The target is prefoldin subunit alpha from Thermogymnomonas acidicola.

Target sequence: MAGEEQVDVAEQIQYIKGLIDTTEAQIQVLSRALEDMIRARSILEDASLRSSKSLRVSIGAGIYVDAKLNLEEKVMVPIGSDTYIQESAEDAVKRLKSNEEEVKDSLGRLYAQRDELTIRYNNLLALVQASAQGR

Starting nanobody (VHH), numbered sequentially along the chain: QVQLVESGGGLVQAGGSLRLSCAASGITVGDVGMAWYRQDPGKQRALVARIAPYDYAVYDDSVKGRFTISRDNAKNTVHLQMNSLKPEDTAVYYCNAVDSGSLLEYWGQGTQVTVSS

Computed backbone of the complex, before any changes:
Amino acid sequence: MAGEEQVDVAEQIQYIKGLIDTTEAQIQVLSRALEDMIRARSILEDASLRSSKSLRVSIGAGIYVDAKLNLEEKVMVPIGSDTYIQESAEDAVKRLKSNEEEVKDSLGRLYAQRDELTIRYNNLLALVQASAQGR
Amino acid sequence: QVQLVESGGGLVQAGGSLRLSCAASGITVGDVGMAWYRQDPGKQRALVARIAPYDYAVYDDSVKGRFTISRDNAKNTVHLQMNSLKPEDTAVYYCNAVDSGSLLEYWGQGTQVTVSS
């Protein structure tokens, strides 16, 4: 009886740890996407003030070249399913702001889920430790 | 060493307000899950409010609309604004931090909130 309960709880601990790991992976993917969106928006928002400025662009092997962005033309933005549209930099900024808010909401839910799973994990560990010490 | 220190508890009349503060050291409040729990005598601690990175917040149904959790990353503090207090809100309130990357959670020592009718 006690041995069967400890094995069952140990399986639950392993299962919860797996869910935490999956949630962590999802958080990392969305966090990188959010960082990319913020970087892109920052460049697009400065287009009119920086039309004469150069950016350093890596071309591989540790070699950088100075390049100018052409932001007076439309930019290509992805909208899903390998589909792109062309739109002004201002419209792309609006799209990025909306997408950033959606990603932030999703990240908030994933962090809350990870925290809840971590609390469950520790409660199960405490249960196992109390059972082992009680007998 | 992680340390959480609560303050701002006390005695208040029903309908009043209190603002609880949790000062953290040894962790960054913006990087971990922060929460307020309450404990009634003889009971387990119960979630009151939780805030995650990017200000996603979750509340117990009994406090929705009356309590607000917030974070100040510059001061490394978390707050619980408690409005329209009721005698049922009387409890010890604890600050909690969850670092899921290390699978650790931390607790403060608690602060007493007493609401008189």
């Amino acid at each position: 009886m006690a041995g069967e309960e400890q094995v069952d709880v140990a399986e639950q601990i392993q299962y919860i740890k797996g869910l935490i790991d999956t949630t962590e992976a999802q958080i990392q993917v969305l966090s990188r996407a959010l960082e990319d969106m913020i970087r892109a928006r920052s460049i697009l928002e400065d287009a009119s003030l920086r039309s004469s400025k150069s950016l350093r662009v890596s071309i591989g092997a540790g070699i950088y070249v100075d390049a100018k962005l052409n932001l007076e033309e439309k930019v290509m933005v992805p909208i899903g399913s390998d589909t792109y549209i062309q739109e002004s930099a201002e419209d792309a900024v609006k799209r990025l702001k909306s997408n950033e808010e959606e990603v932030k909401d999703s990240l908030g839910r994933l962090y809350a889920q990870r925290d809840e799973l971590t609390i469950r994990y520790n409660n199960l560990l405490a249960l196992v430790q109390a059972s082992a010490q009680g007998r | 060493q992680v340390q959480l220190v609560e303050s701002g508890g006390g005695l208040v009349q029903a309908g009043g307000s209190l603002r609880l503060s949790c000062a953290a050291s040894g962790i960054t409040v913006g990087d971990v899950g922060m929460a307020w729990y309450r404990q009634d005598p003889g009971k387990q601690r119960a979630l009151v409010a939780r805030i995650a990175p990017y200000d996603y917040a979750v509340y117990d149904d009994s406090v929705k609309g009356r309590f607000t959790i917030s974070r100040d990353n510059a001061k490394n503090t978390v707050h619980l604004q408690m409005n329209s207090l009721k005698p049922e809100d009387t409890a010890v309130y604890y600050c909690n931090a969850v670092d899921s990357g290390s699978l650790l959670e931390y607790w403060g020592q608690g602060t007493q909130v007493t609401v008189s009718s």

All structures and effects described here are predictions from computer models, and none has been checked by experiment.

## Variant 1: G33E/Y56H

Editing CDR1 and CDR2 together with G33E/Y56H is predicted to weaken binding greatly. In the starting design, which is the first template, binder G33 only grazes target D115, while binder Y56 lies against G108 and R109 on a target helix. The variant cannot be placed reliably on the target, so its own contacts are unknown. Glutamate may crowd the space left by glycine and bring a negative charge near D115, and histidine offers a smaller ring than tyrosine. Either edit could be responsible.

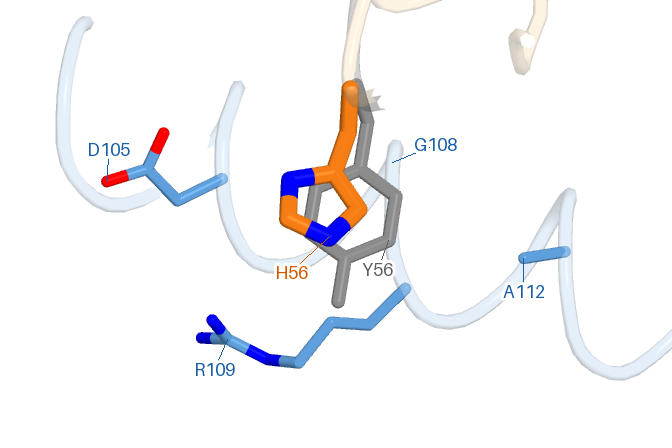
Y56H, with the variant laid onto the template's pose near target D105, G108, R109 and A112; the old side chain is gray, the new one orange and the target's residues blue. Throughout, dashed lines are the polar contacts of just the one model drawn; the description keeps to bonds found in a majority of the models.

## Variant 2: Y56D

With Y56D alone, the nanobody is expected to be a much weaker binder, and the model finds no dependable pose. Aspartate might seem a natural partner for target R109, but the tyrosine it replaces also covers target G108. A glycine leaves a flat patch on a helix, where an aromatic ring can rest close to the backbone. A short, charged side chain probably cannot supply that cover.

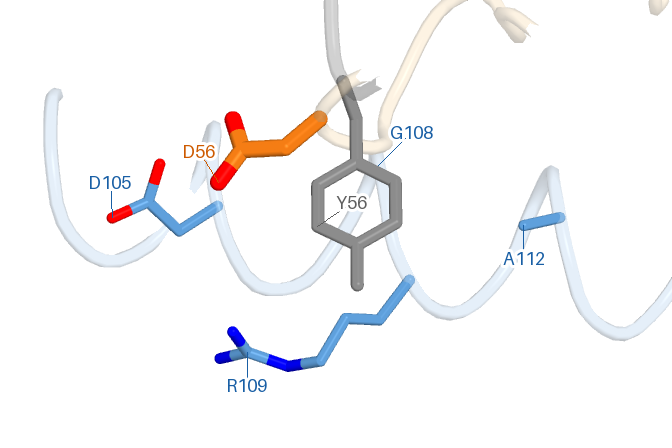
Y56D, with the variant laid onto the template's pose beside target D105, G108, R109 and A112.

## Variant 3: S102R

The CDR3 edit S102R is predicted to improve binding, and this variant becomes the template. Neither the serine nor the arginine makes a lasting contact with the target, so the contacts do not explain the gain. An effect on loop shape or overall charge is possible but unproven.

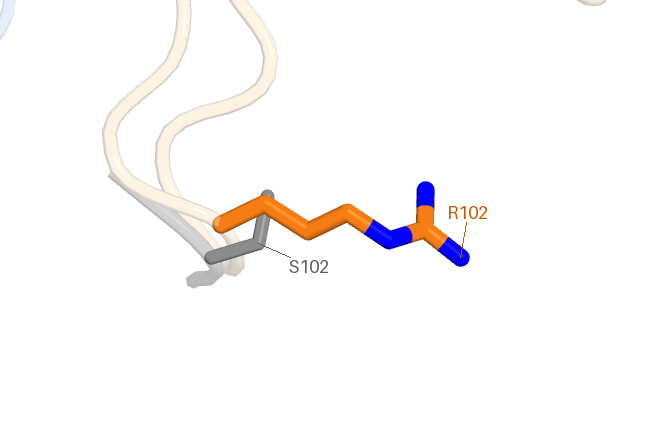
S102R, with no target residue near enough to be drawn.

## Variant 4: Y56Q

Y56Q is predicted to impair binding and is not kept. In the template, binder Y56 spans target D105, G108 and R109. Glutamine gives up these contacts and touches target K104 instead. It has length and hydrogen-bonding groups, but apparently these do not substitute for a broad ring lying along the helix.

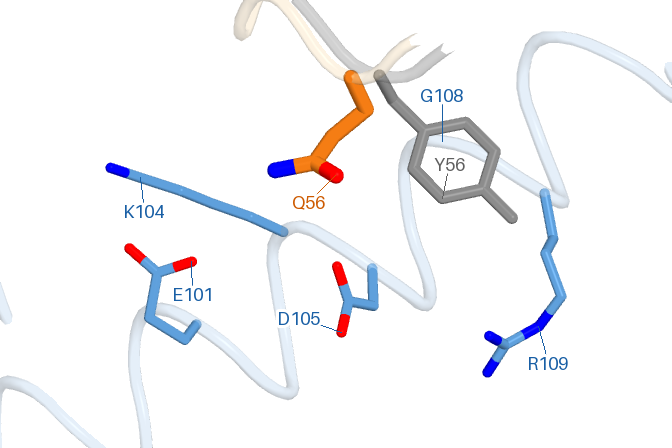
Y56Q among target E101, K104, D105, G108 and R109.

## Variant 5: P53L

The variant carrying P53L in CDR2 is predicted to bind more tightly. Leucine rests against target Y111, as proline did, and the differences appear in its neighbours: binder Y54 now also reaches Y111, and binder Y56 gains target A112. Leucine suits an aromatic surface, and removing the proline ring may let the loop settle more closely onto the helix. The template now carries P53L and S102R.

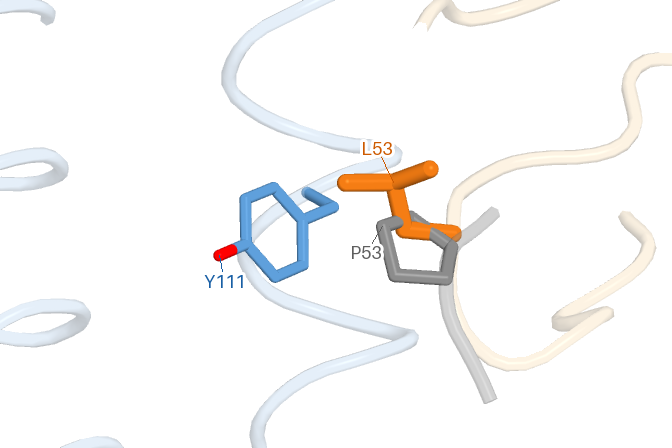
P53L next to target Y111.

## Variant 6: L104Y

L104Y is predicted to be tolerated, leaving binding about the same. Binder L104, in CDR3, only brushes target T118 and N122, and tyrosine does no more. The position seems too peripheral for a larger ring to add useful contact, and the template keeps its leucine.

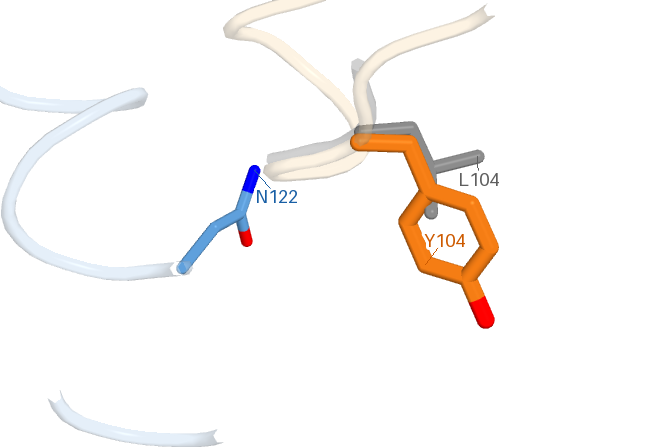
L104Y near target N122.

## Variant 7: V98T/S100I

The CDR3 pair V98T/S100I is predicted to be severely damaging, and it is dropped. In the template, binder V98 nestles against target D115, T118 and I119. Binder S100 lies against target R114 and hydrogen-bonds to R114, D115 and T118. No reliable pose emerges for the variant.

Threonine keeps the shape of valine but puts a hydroxyl into a partly hydrophobic contact. Isoleucine removes the serine hydroxyl and adds bulk among polar groups. Both are plausible costs, and their shares cannot be separated.

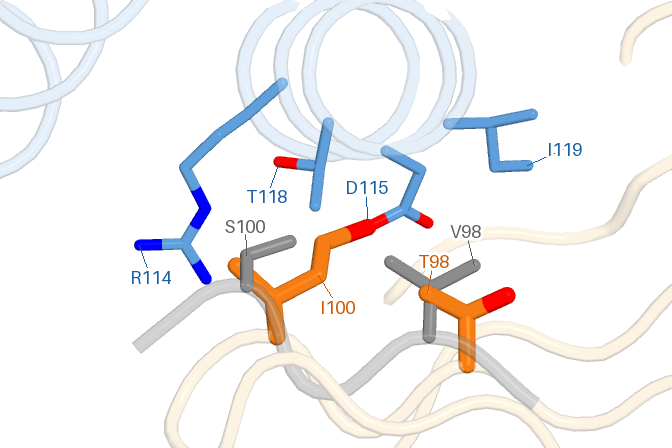
V98T and S100I with target R114, D115, T118 and I119.

## Variant 8: V98R

V98R is expected to give a far weaker binder, so the template is unchanged. Arginine could in principle pair with target D115, yet the model no longer settles on a convincing complex. The valine sits directly against that aspartate and target T118 and I119, which probably leaves too little room for a long, charged side chain.

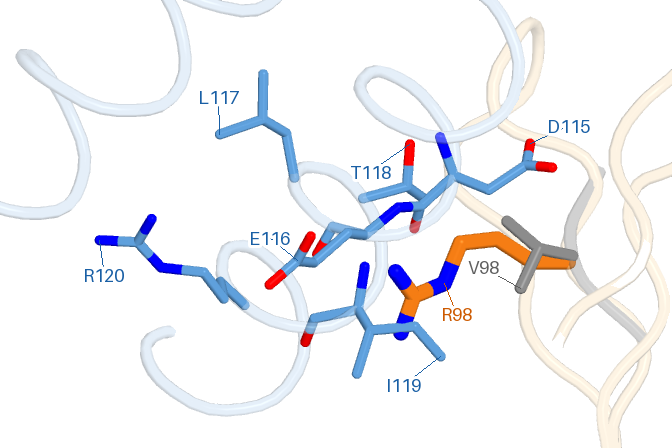
V98R, with the variant laid onto the template's pose by target D115, E116, L117, T118, I119 and R120.

## Variant 9: Y56V

Y56V is predicted to impair binding sharply and is set aside. Binder Y56 covers target G108, R109 and A112 in the current template, whereas valine retains only G108. Being hydrophobic is evidently not enough here. Together with the aspartate and glutamine results, this suggests that the site needs the reach and flat face of tyrosine.

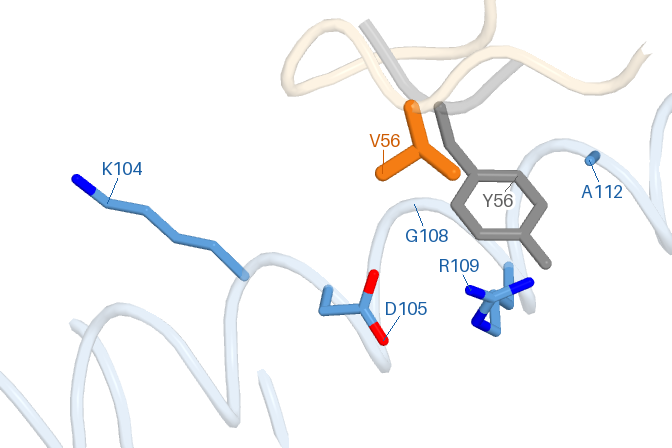
Y56V beside target K104, D105, G108, R109 and A112.

## Variant 10: G33L

The nanobody with G33L is predicted to bind much more weakly, and the edit is discarded. Binder G33 makes only a glancing contact with target D115, which might suggest a gap to fill, but with leucine there is no trustworthy pose. Since leucine is uncharged, the likelier problem is bulk or the loss of a backbone shape that glycine allows. The same could apply to the glutamate in G33E/Y56H. A residue with little contact can still be hard to replace.

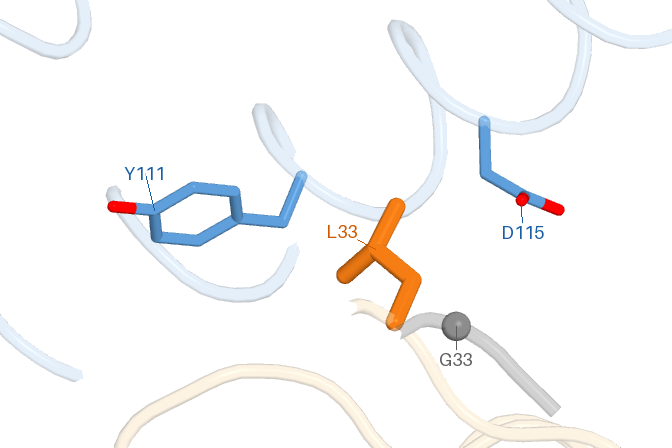
G33L near target Y111 and D115.

## Variant 11: Y54L/E105N

Combining Y54L in CDR2 with E105N in CDR3 is predicted to strengthen binding, and both edits enter the template. Binder Y54 touched target L34, K104, L107 and Y111, while the leucine keeps just L107 and Y111. Binder E105 touched target I119 and N122, while the asparagine keeps just I119.

The predicted gain therefore comes with a narrower footprint at both positions, and the contacts alone do not account for it. Leucine may fit the hydrophobic L107 and Y111 surface more neatly, and asparagine removes a charge beside I119. Neither edit was tried alone, so the credit belongs to the pair.

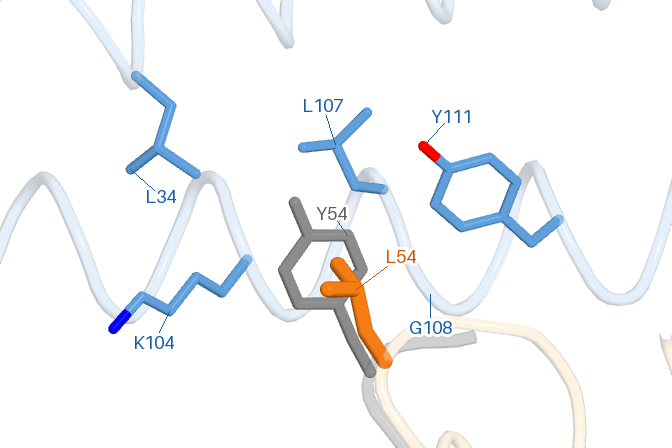
Y54L among target L34, K104, L107, G108 and Y111.

## Variant 12: V98Q

V98Q is predicted to weaken binding, and valine stays. Glutamine meets the same target residues, D115, T118 and I119, and binder S100 and L103 even gain packing against T118. The cost presumably lies in the kind of contact: a flexible, polar amide is a poorer match for I119 and the methyl group of T118 than compact valine. That reading also fits the threonine and arginine variants.

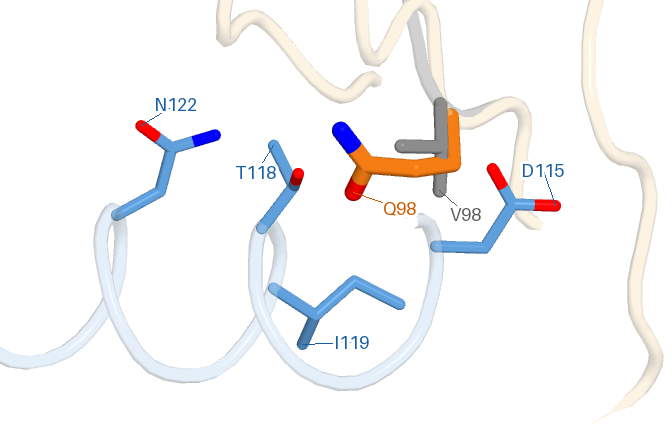
V98Q with target D115, T118, I119 and N122.

## Variant 13: L53P

Restoring the original proline with L53P is expected to make a weaker binder. Position 53 still contacts target Y111, but binder Y56 loses target A112, a contact it had gained with P53L. This mirror image of the earlier result supports the idea that residue 53 helps position the rest of CDR2. Leucine is retained.

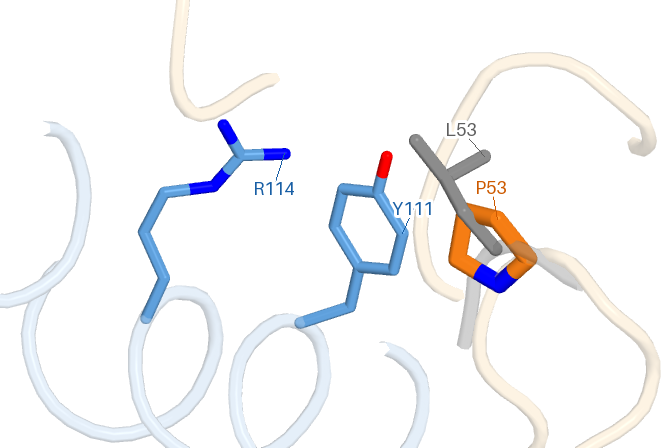
L53P near target Y111 and R114.

## Variant 14: L103I

L103I is predicted to leave binding essentially unchanged. Binder L103 lies against target K17, I20 and Y121, and its backbone hydrogen-bonds to target N122. Isoleucine loses I20 but preserves the rest, while binder S100 exchanges a hydrogen bond to target T118 for one to R114. This patch seems to accept either hydrophobic shape, and the template keeps leucine.

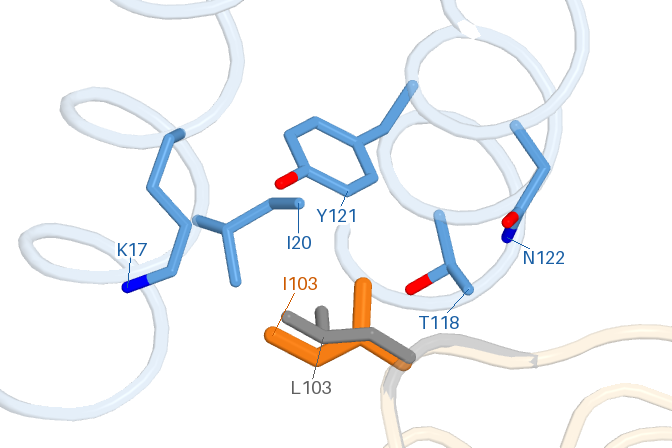
L103I with target K17, I20, T118, Y121 and N122.

## Variant 15: A52I/N105Q

A52I/N105Q is predicted to be highly damaging and is not adopted. Locally, both residues gain contacts. In CDR2, isoleucine adds target G108 to the Y111 and A112 that alanine touched. In CDR3, glutamine keeps target I119, reaches N122 and hydrogen-bonds to N122 and N123.

The losses are elsewhere. Binder Y37, a framework residue, loses its packing against target I119, as does binder R50 against D115 and binder Y56 against A112. One or both larger side chains may prop the nanobody away from the helix, though this variant cannot show which. New contacts at an edited site have to be weighed against the fit of the whole interface.

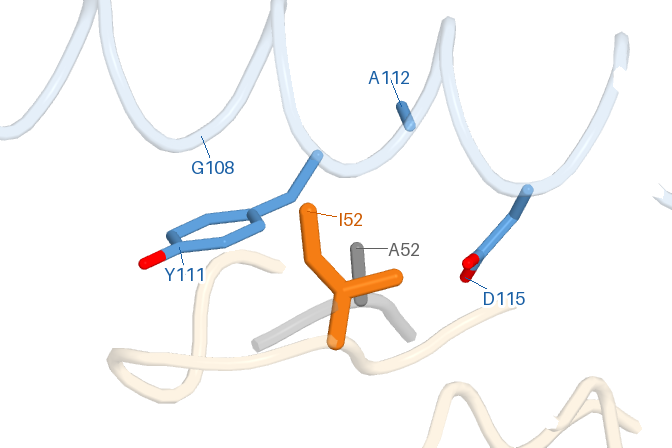
A52I beside target G108, Y111, A112 and D115.

## The best design

The best design is variant 11, which carries P53L/Y54L/S102R/E105N. It is expected to be a much stronger binder than the starting nanobody, and its interface is modelled with confidence.

Final sequence: QVQLVESGGGLVQAGGSLRLSCAASGITVGDVGMAWYRQDPGKQRALVARIALLDYAVYDDSVKGRFTISRDNAKNTVHLQMNSLKPEDTAVYYCNAVDSGRLLNYWGQGTQVTVSS

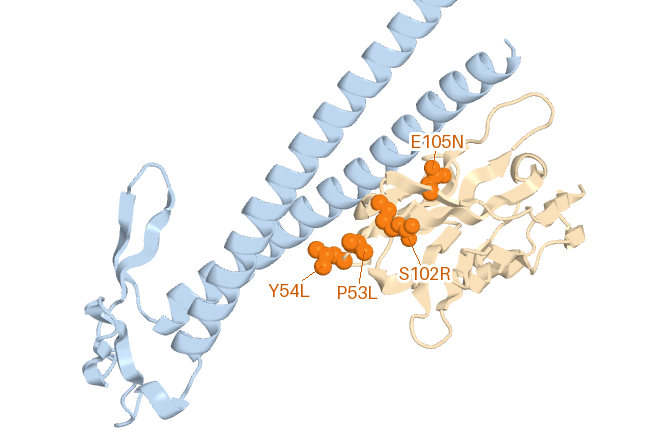
The whole final complex, with the target in pale blue, the binder in pale orange and the side chains that differ from the start as orange spheres.

## What this target wants

The predictions favor a binder that follows the helical face from target L107 to N122. In CDR2, they favor tyrosine at 56 to cover target G108, R109 and A112, and leucine over proline at 53 against target Y111. The best design also has leucine at 54 against target L107 and Y111, and a small alanine at 52 against Y111 and A112. Binder R50 forms a salt bridge with target D115, though it was never varied.

In CDR3, the predictions favor a compact, nonpolar valine at 98 against target D115, T118 and I119. Binder S100 supplies hydrogen bonds to D115 and T118 and is worth keeping, although it was only edited as part of a pair. Leucine or isoleucine at 103 suits the patch around target K17 and Y121. Binder Y37 and N105 both meet target I119, with the support for N105 tied to Y54L. Arginine at binder position 102 is favored for reasons the contacts do not reveal, and binder position 104 accepts leucine or tyrosine.

The models argue against adding bulk at binder position 33, putting small or nonaromatic residues at 56, placing long polar or charged residues at 98, and enlarging 52 and 105 together. Across these variants, they favor side chains that preserve the close fit along the helix over those that merely offer a complementary charge or extra contacts.